Antibody Fv variants against the FAD assembly factor SdhE

The binder covers a surface of SdhE, an FAD assembly factor from Pseudomonadota, made of helices and a short loop. The helices present a tryptophan and a histidine among charged and aliphatic side chains, and the loop carries two arginines and a glycine. The structures and binding effects described here may be plausible, but all are computed and none is measured.

Target sequence: MTALIAEEDISRIRWHCRRGMLELDMVLARFLEEHIDRLATPQWQEFERLVALEDQVLWQRITATAVTDSTVERLLRGCIVS

Starting Fv: VH: QVQLQESGPGLVKPSETLSLTCTVSGFSVSNYHAHWVRQAPGKGLEWLGVIFIDGETDYNTPFTSRLTISVDTSKNQFSLKLSSVTAADTAVYYCARDEGRIIAHWGQGTLVTVSS VL: EIVLTQSPDFQSVTPKEKVTITCRASQSVDDYLHWYQQKPDQSPKLLIKHASTLLSGIPSRFSGSGSGTDFTLTINSLEAEDAATYYCQQDYSPPLTFGQGTKLEIK

This is the structural model for those sequences.
Amino acid sequence: MTALIAEEDISRIRWHCRRGMLELDMVLARFLEEHIDRLATPQWQEFERLVALEDQVLWQRITATAVTDSTVERLLRGCIVS
Amino acid sequence: QVQLQESGPGLVKPSETLSLTCTVSGFSVSNYHAHWVRQAPGKGLEWLGVIFIDGETDYNTPFTSRLTISVDTSKNQFSLKLSSVTAADTAVYYCARDEGRIIAHWGQGTLVTVSS
Amino acid sequence: EIVLTQSPDFQSVTPKEKVTITCRASQSVDDYLHWYQQKPDQSPKLLIKHASTLLSGIPSRFSGSGSGTDFTLTINSLEAEDAATYYCQQDYSPPLTFGQGTKLEIK
């Protein structure tokens, strides 16, 4: 089994995914459930940069319909509950 | 007009349970994370823990066995219980609302003295 | 646990002088470093978030800088009402921690 991300980094990432905006918190929680064991370090670094954004900016990115080159943004968009 | 107000007994005997309520107005407790922070007289600020909007908690390491933070959505209140208190638990206790991941709105604080 | 060490612990200052308070983290906290002001018998008040972002309603004489491990709060032209204790705080990783505080008094 490949250790993709350290447990202490996972704990920190979970902390930053609990932001106090219900809709966004649900998307981020689902993203972690679905992808925590599967993404490589560059994708986790991109994810950390995205969660550093302000809530409204991040929400606009993951609810946008415009094409994105970001693999992580596409995966996040797939975590929106319809 | 976001407001938080701590209330509870000002005096608690050693070995008993300290119990505080944070009554809020201007927002729903179900929509925001809440923190408890304390300050011993003449000392600095010490984070006790947080309750998240999903009801999970995260407590500072020294308090994991003694601290319970909870929410009552029907009363729009947060609560803190700290068991087995000693004189070292004498402090001003603050509840505070998380806003955008940052502790921004604080209650006025309430002094709790642990003394026989 | 991330330890935040402030310097100085105490400073007596003359009005209109520039004041600098430092906060050093035991490991990088990126820009997850915030500054609070606490006046006697009052609750803490958030001044600066994310190292350098000044909150609405806070006087422009307050500023913050730094990232990683070394952070600075600056008060440009101190006023009498700025006499207080100042705390840095990190939320990079739980447990959330505060610096020990820097008390400013007016000469």

Binder residues carry H: for the heavy chain or L: for the light chain, and target residues have no prefix. Numbering is sequential along each chain and follows no antibody scheme. Each round edits the parent, meaning the best design so far.

At the start, target W15 lies against H:V50, H:F52, L:P94 and L:L96. R18 touches H:F52 and forms salt bridges with H:D54 and H:E56, while H:H33 hydrogen bonds to the loop backbone. H:R101 rests against R19, and the light chain covers R12 and H16.

Round 1 pairs H:E56I with L:L96I and is predicted to be neutral. In CDR-H2, isoleucine replaces the salt bridge to R18 with nonpolar contact, and in CDR-L3 either leucine or isoleucine lies against W15. H:R101 moves onto W15 and loses its hydrogen bond to the V51 backbone. The lost salt bridge may be dispensable because H:D54 still pairs with R18. The parent is unchanged.

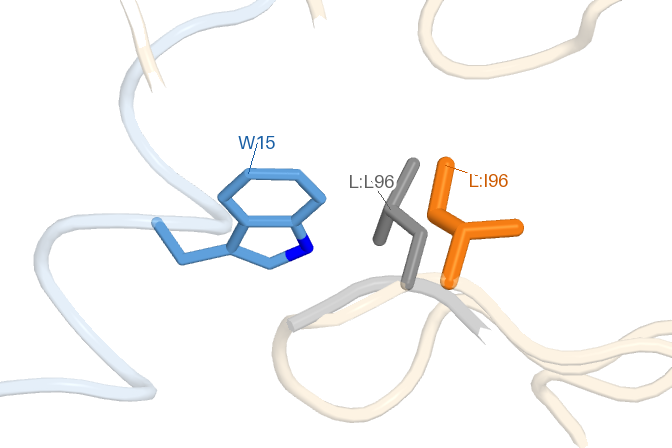
L:L96I beside target W15, with the old side chain gray, the new one orange and the target blue. In every panel, a dashed line is a polar contact in that particular model; a bond that most other predictions lack is treated as absent in the text.

In round 2, H:N31Y and H:G100S are also predicted to be neutral. H:31 only grazes G20, whichever residue it holds. The serine in CDR-H3 makes a hydrogen bond to D55 and a backbone-to-backbone one with R19, where glycine hardly reached either. H:R101 stops packing against R19, which may offset the gain. Neither edit is kept.

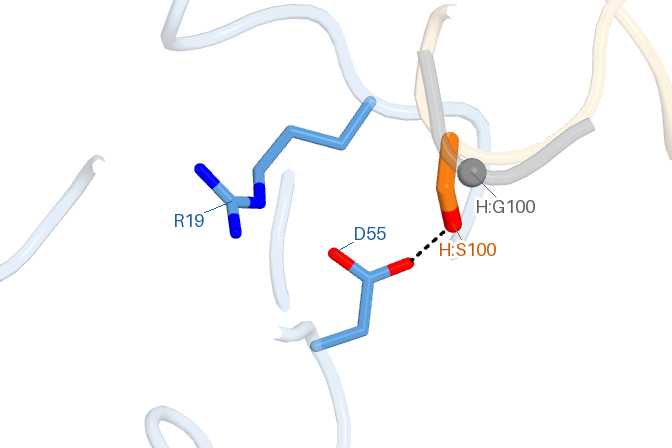
H:G100S with target R19 and D55.

Round 3 tries H:G100H with L:Y92Q, and the prediction is again neutral. Histidine makes the same bonds to R19 and D55 as serine did, so there seems to be room at H:100. Glutamine at L:92 still lies along R12 but trades the hydrogen bond to it for an additional one to H16. The starting design remains the parent.

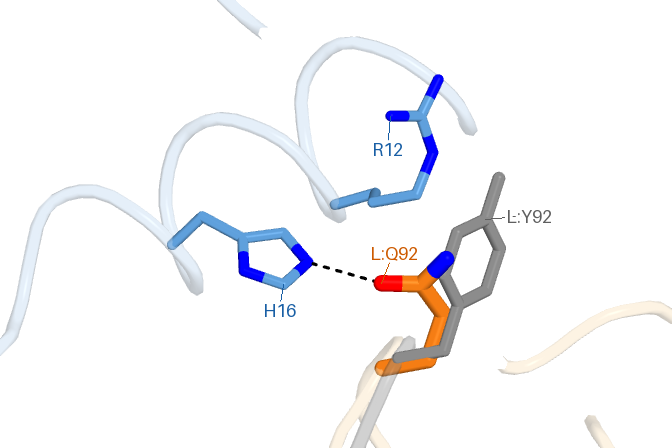
L:Y92Q with target R12 and H16.

H:R101M and L:Y92Q, combined in round 4, are predicted to be deleterious and are dropped. The parent's arginine leans on R19, despite their like charges, and hydrogen bonds to the V51 backbone, which a methionine side chain could not do in the same way. The variant cannot be placed reliably on the target, so its contacts are unknown. Since L:Y92Q was tolerated in round 3, suspicion falls on the loss of arginine.

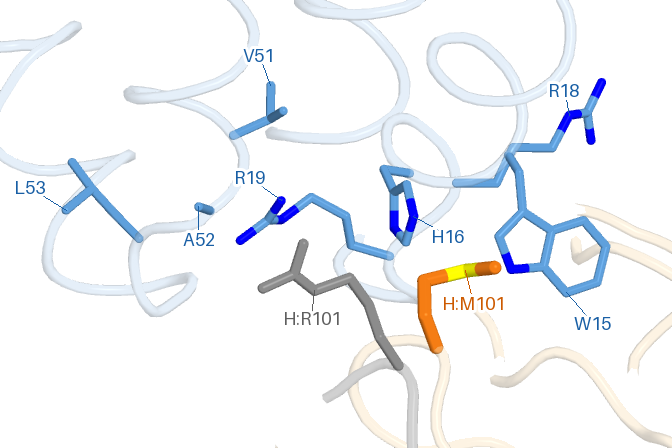
H:R101M among target residues including W15, H16, R19 and V51.

Round 5 makes L:D91N and L:S93G, a pair predicted to be neutral. L:91 hydrogen bonds to W15 through its backbone, and that bond survives the change from acid to amide. Glycine gives up the serine's contact with R12 and only brushes W15, while H:R101 gains contact with H16. The parent stays.

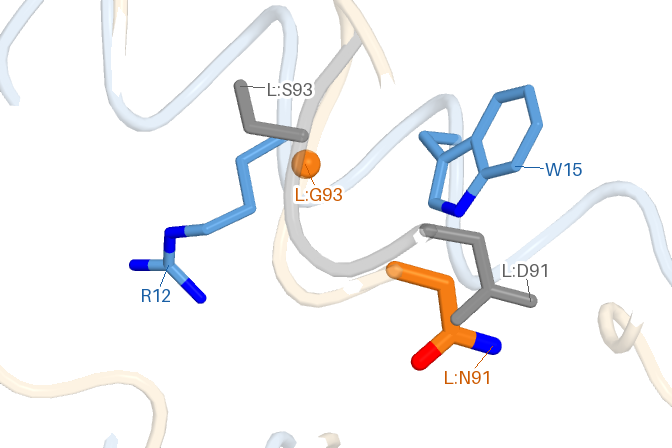
L:D91N and L:S93G with target R12 and W15.

For round 6, H:D58R with H:R101S, the predicted effect is deleterious. H:D58 sits at the edge of W15 in the parent, and the variant yields no trustworthy arrangement to compare. Serine is too short to reproduce the reach of H:R101, and a new positive charge at H:58 may suit this arginine-rich surface poorly. Both edits are discarded.

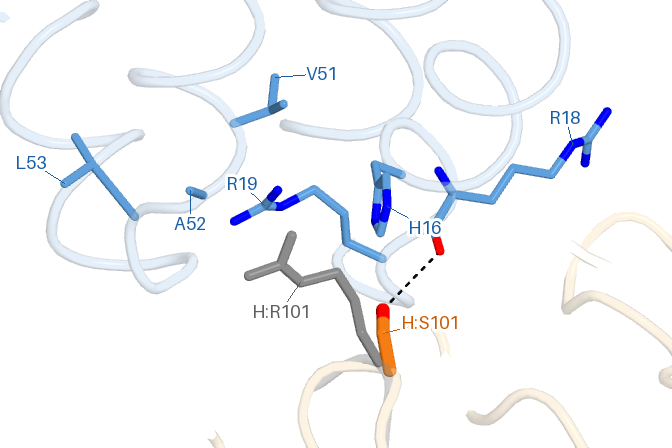
H:R101S among target residues including H16, R18, R19 and V51.

Round 7 combines L:Y32D with L:D91N and is predicted to be strongly beneficial. Aspartate in CDR-L1 loses most of the tyrosine's contact with H16, and L:N91 keeps the backbone bond to W15. H:R101 gives up its packing on R19 and its bond to V51, and settles against W15 and H16. Moving a negative charge from L:91 to L:32 may help reposition that arginine, although neither edit is tested alone. This variant becomes the parent.

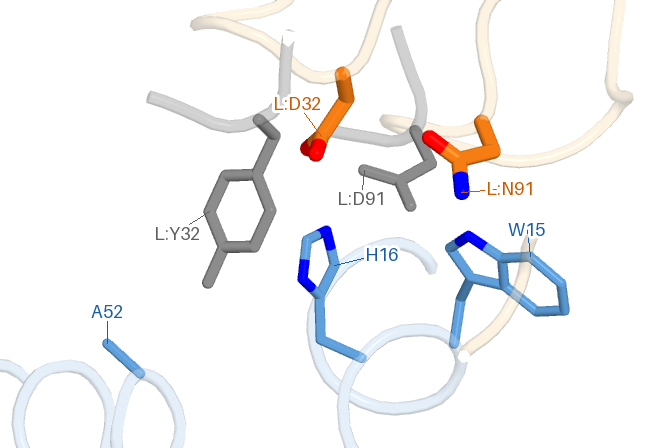
L:D91N and L:Y32D with target W15, H16 and A52.

In round 8, H:D54W and H:E56W are predicted to be strongly deleterious. In the parent, H:D54 holds the salt bridge to R18 and H:E56 is only marginally in contact. The variant has no dependable modelled complex, but replacing both acids with bulky indoles probably leaves R18 without a charge partner and may crowd CDR-H2. The parent is retained.

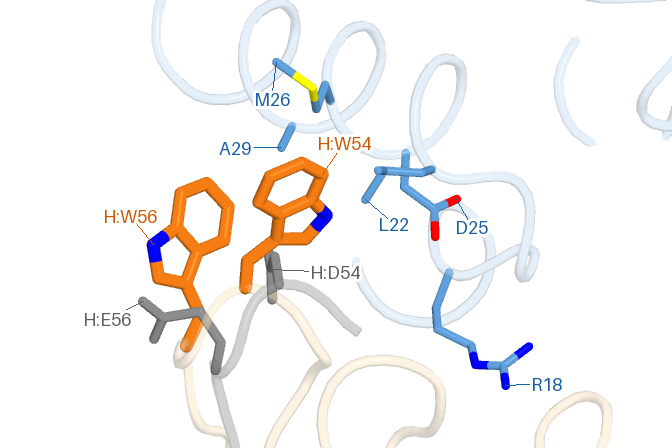
H:D54W and H:E56W near target R18, L22, D25, M26 and A29.

Round 9 introduces H:R101K and L:Y92F, which together are predicted to be strongly deleterious. Lysine still lies against W15, H16 and R18 but lacks the arginine's hydrogen bond to the H16 backbone. Phenylalanine preserves the tyrosine's contacts with R12 and H16. This suggests that positive charge alone cannot stand in for the flat, hydrogen-bonding guanidinium group, though the missing tyrosine hydroxyl may also matter. Neither edit carries forward.

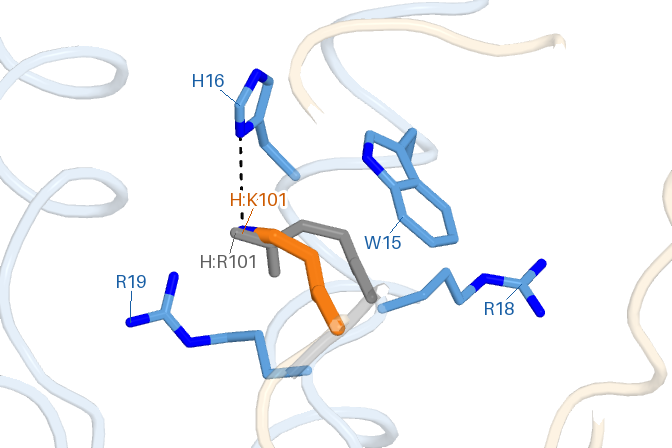
H:R101K with target W15, H16, R18 and R19.

The edits of round 10, H:H33Y and H:R101H, are likewise predicted to be strongly deleterious. Tyrosine in CDR-H1 reaches further than histidine, adding hydrogen bonds to the R19 backbone and to D25. Histidine at H:101 bonds to W15 and the R18 backbone but loses the bond to the H16 backbone. These plentiful contacts do not explain the result, and the parent stands.

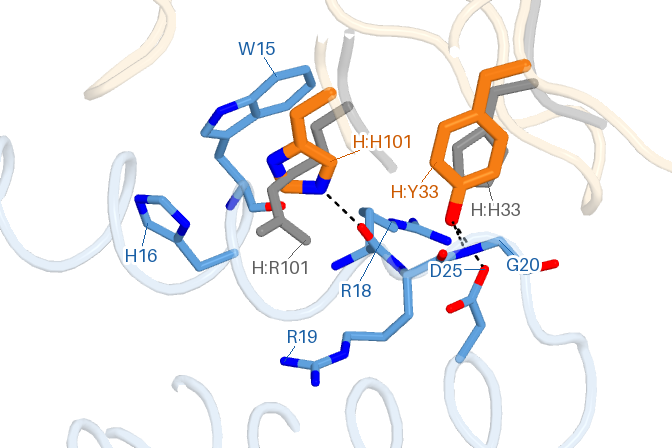
H:H33Y and H:R101H with target W15, H16, R18, R19, G20 and D25.

Round 11 applies H:G100S and L:D32Y, and the pair is predicted to be beneficial. The serine hydrogen bonds to D55, and the restored tyrosine covers H16 again. H:H33 regains its bond to the R18 backbone, H:R101 exchanges its bond to the H16 backbone for one to the side chain and touches R19 again, and H:I53 leaves L22. H:G100S was part of a neutral pair in round 2, so its value may depend on its surroundings. Both edits enter the parent.

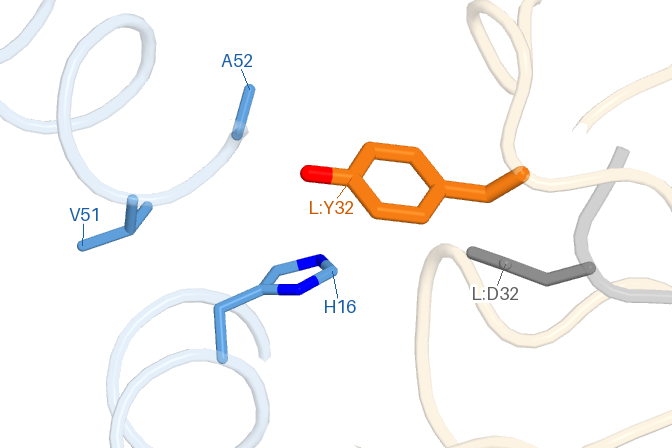
L:D32Y with target H16, V51 and A52.

With H:V50L and H:R101T, round 12 is predicted to be strongly deleterious. Leucine reaches W15, which valine no longer touches steadily in this parent. Threonine keeps contact with W15 but loses H16 and R19. A new salt bridge from L:K49 to target E54 and a hydrogen bond from L:Y92 to R12 apparently fail to compensate, and the variant is set aside.

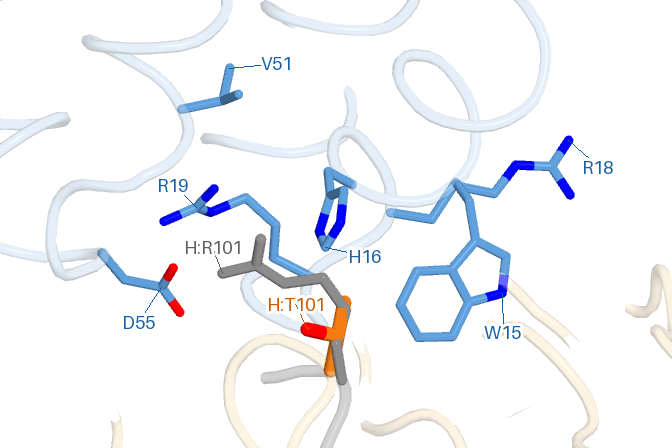
H:R101T among target residues including W15, H16, R18 and R19.

Round 13 joins H:H33Y to H:R101L, with a strongly deleterious predicted effect. Tyrosine again bonds to the loop backbone and D25. Leucine offers nonpolar contact to W15 and R18 but none of the arginine's interaction with H16. As in round 10, the cost of tyrosine cannot be separated from that of losing arginine. The parent does not change.

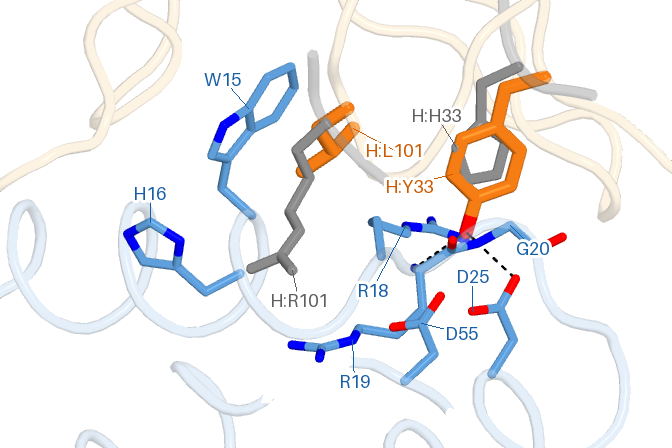
H:H33Y and H:R101L among target residues including W15, H16, R18, G20 and D25.

H:F52W and L:S93A, in round 14, are predicted to be strongly deleterious. Both positions keep their partners, W15 and R18 for H:52 and R12 for L:93. Nearby, H:H33 loses its bond to the R18 backbone and H:R101 comes off W15, although H:W47 reaches W15 and new hydrogen bonds form to H16 and R12. The larger ring may disturb its neighbours, but the contacts give no clear cause. The edits are not kept.

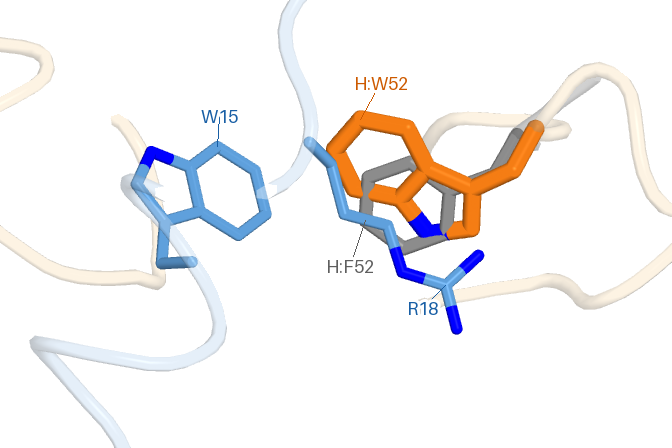
H:F52W with target W15 and R18.

Round 15 makes H:H33N and L:P94L and is predicted to be beneficial. Asparagine gives up the histidine's hydrogen bonds to the R18 and G20 backbone and only skims the loop. Leucine takes over the proline's contact with W15, and H:I53 returns to L22. A better nonpolar fit may outweigh the lost bonds, but neither edit can be credited alone. Both are carried forward.

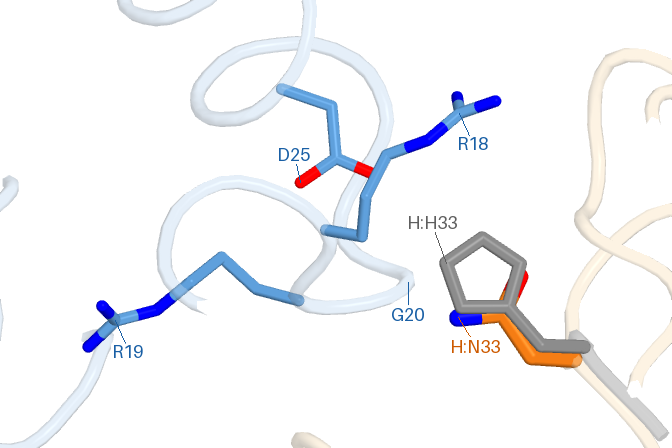
H:H33N with target R18, R19, G20 and D25.

The round 15 variant is the best overall and is predicted to bind far better than the start. It carries H:H33N, H:G100S, L:D91N and L:P94L, with L:32 back at its original tyrosine.

Final Fv: VH: QVQLQESGPGLVKPSETLSLTCTVSGFSVSNYNAHWVRQAPGKGLEWLGVIFIDGETDYNTPFTSRLTISVDTSKNQFSLKLSSVTAADTAVYYCARDESRIIAHWGQGTLVTVSS VL: EIVLTQSPDFQSVTPKEKVTITCRASQSVDDYLHWYQQKPDQSPKLLIKHASTLLSGIPSRFSGSGSGTDFTLTINSLEAEDAATYYCQQNYSLPLTFGQGTKLEIK

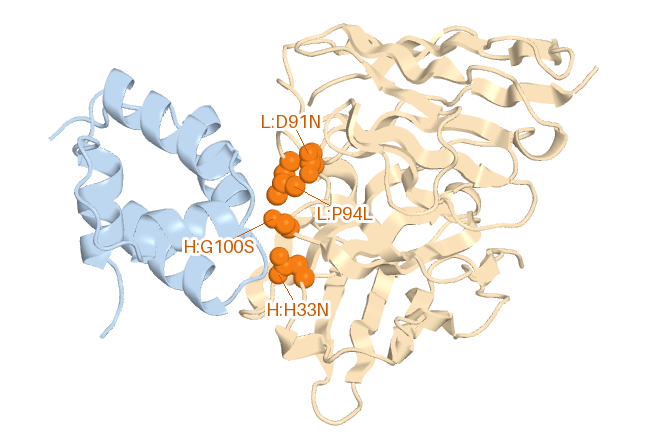
The final complex, with the target pale blue, the binder pale orange and the side chains that differ from the start as orange spheres.

Against this surface, the predictions favor nonpolar side chains around W15, supplied by H:F52, L:L94 and L:L96, with H:I53 against G20 and L22. They favor acidic partners for R18, at H:54 and, less strictly, H:56. Arginine at H:101 is the most consistent preference: it spans W15, H16, R18 and R19 despite the nearby positive charge, and every variant replacing it fares worse, though each also carries a second edit. Tyrosines at L:32 and L:92 cover H16, with L:Y92 and L:S93 along R12. The best design also has an uncharged amide at L:91, a serine at H:100 that bonds to D55, and a small polar residue at H:33.

The predictions argue against replacing H:R101, even with lysine, and against exchanging both acids beside R18 for tryptophan. Tryptophan at H:52 and tyrosine at H:33 also warrant caution, since they appear only in strongly deleterious pairs. Extra hydrogen bonds to the target loop are not in themselves a sign of better predicted binding.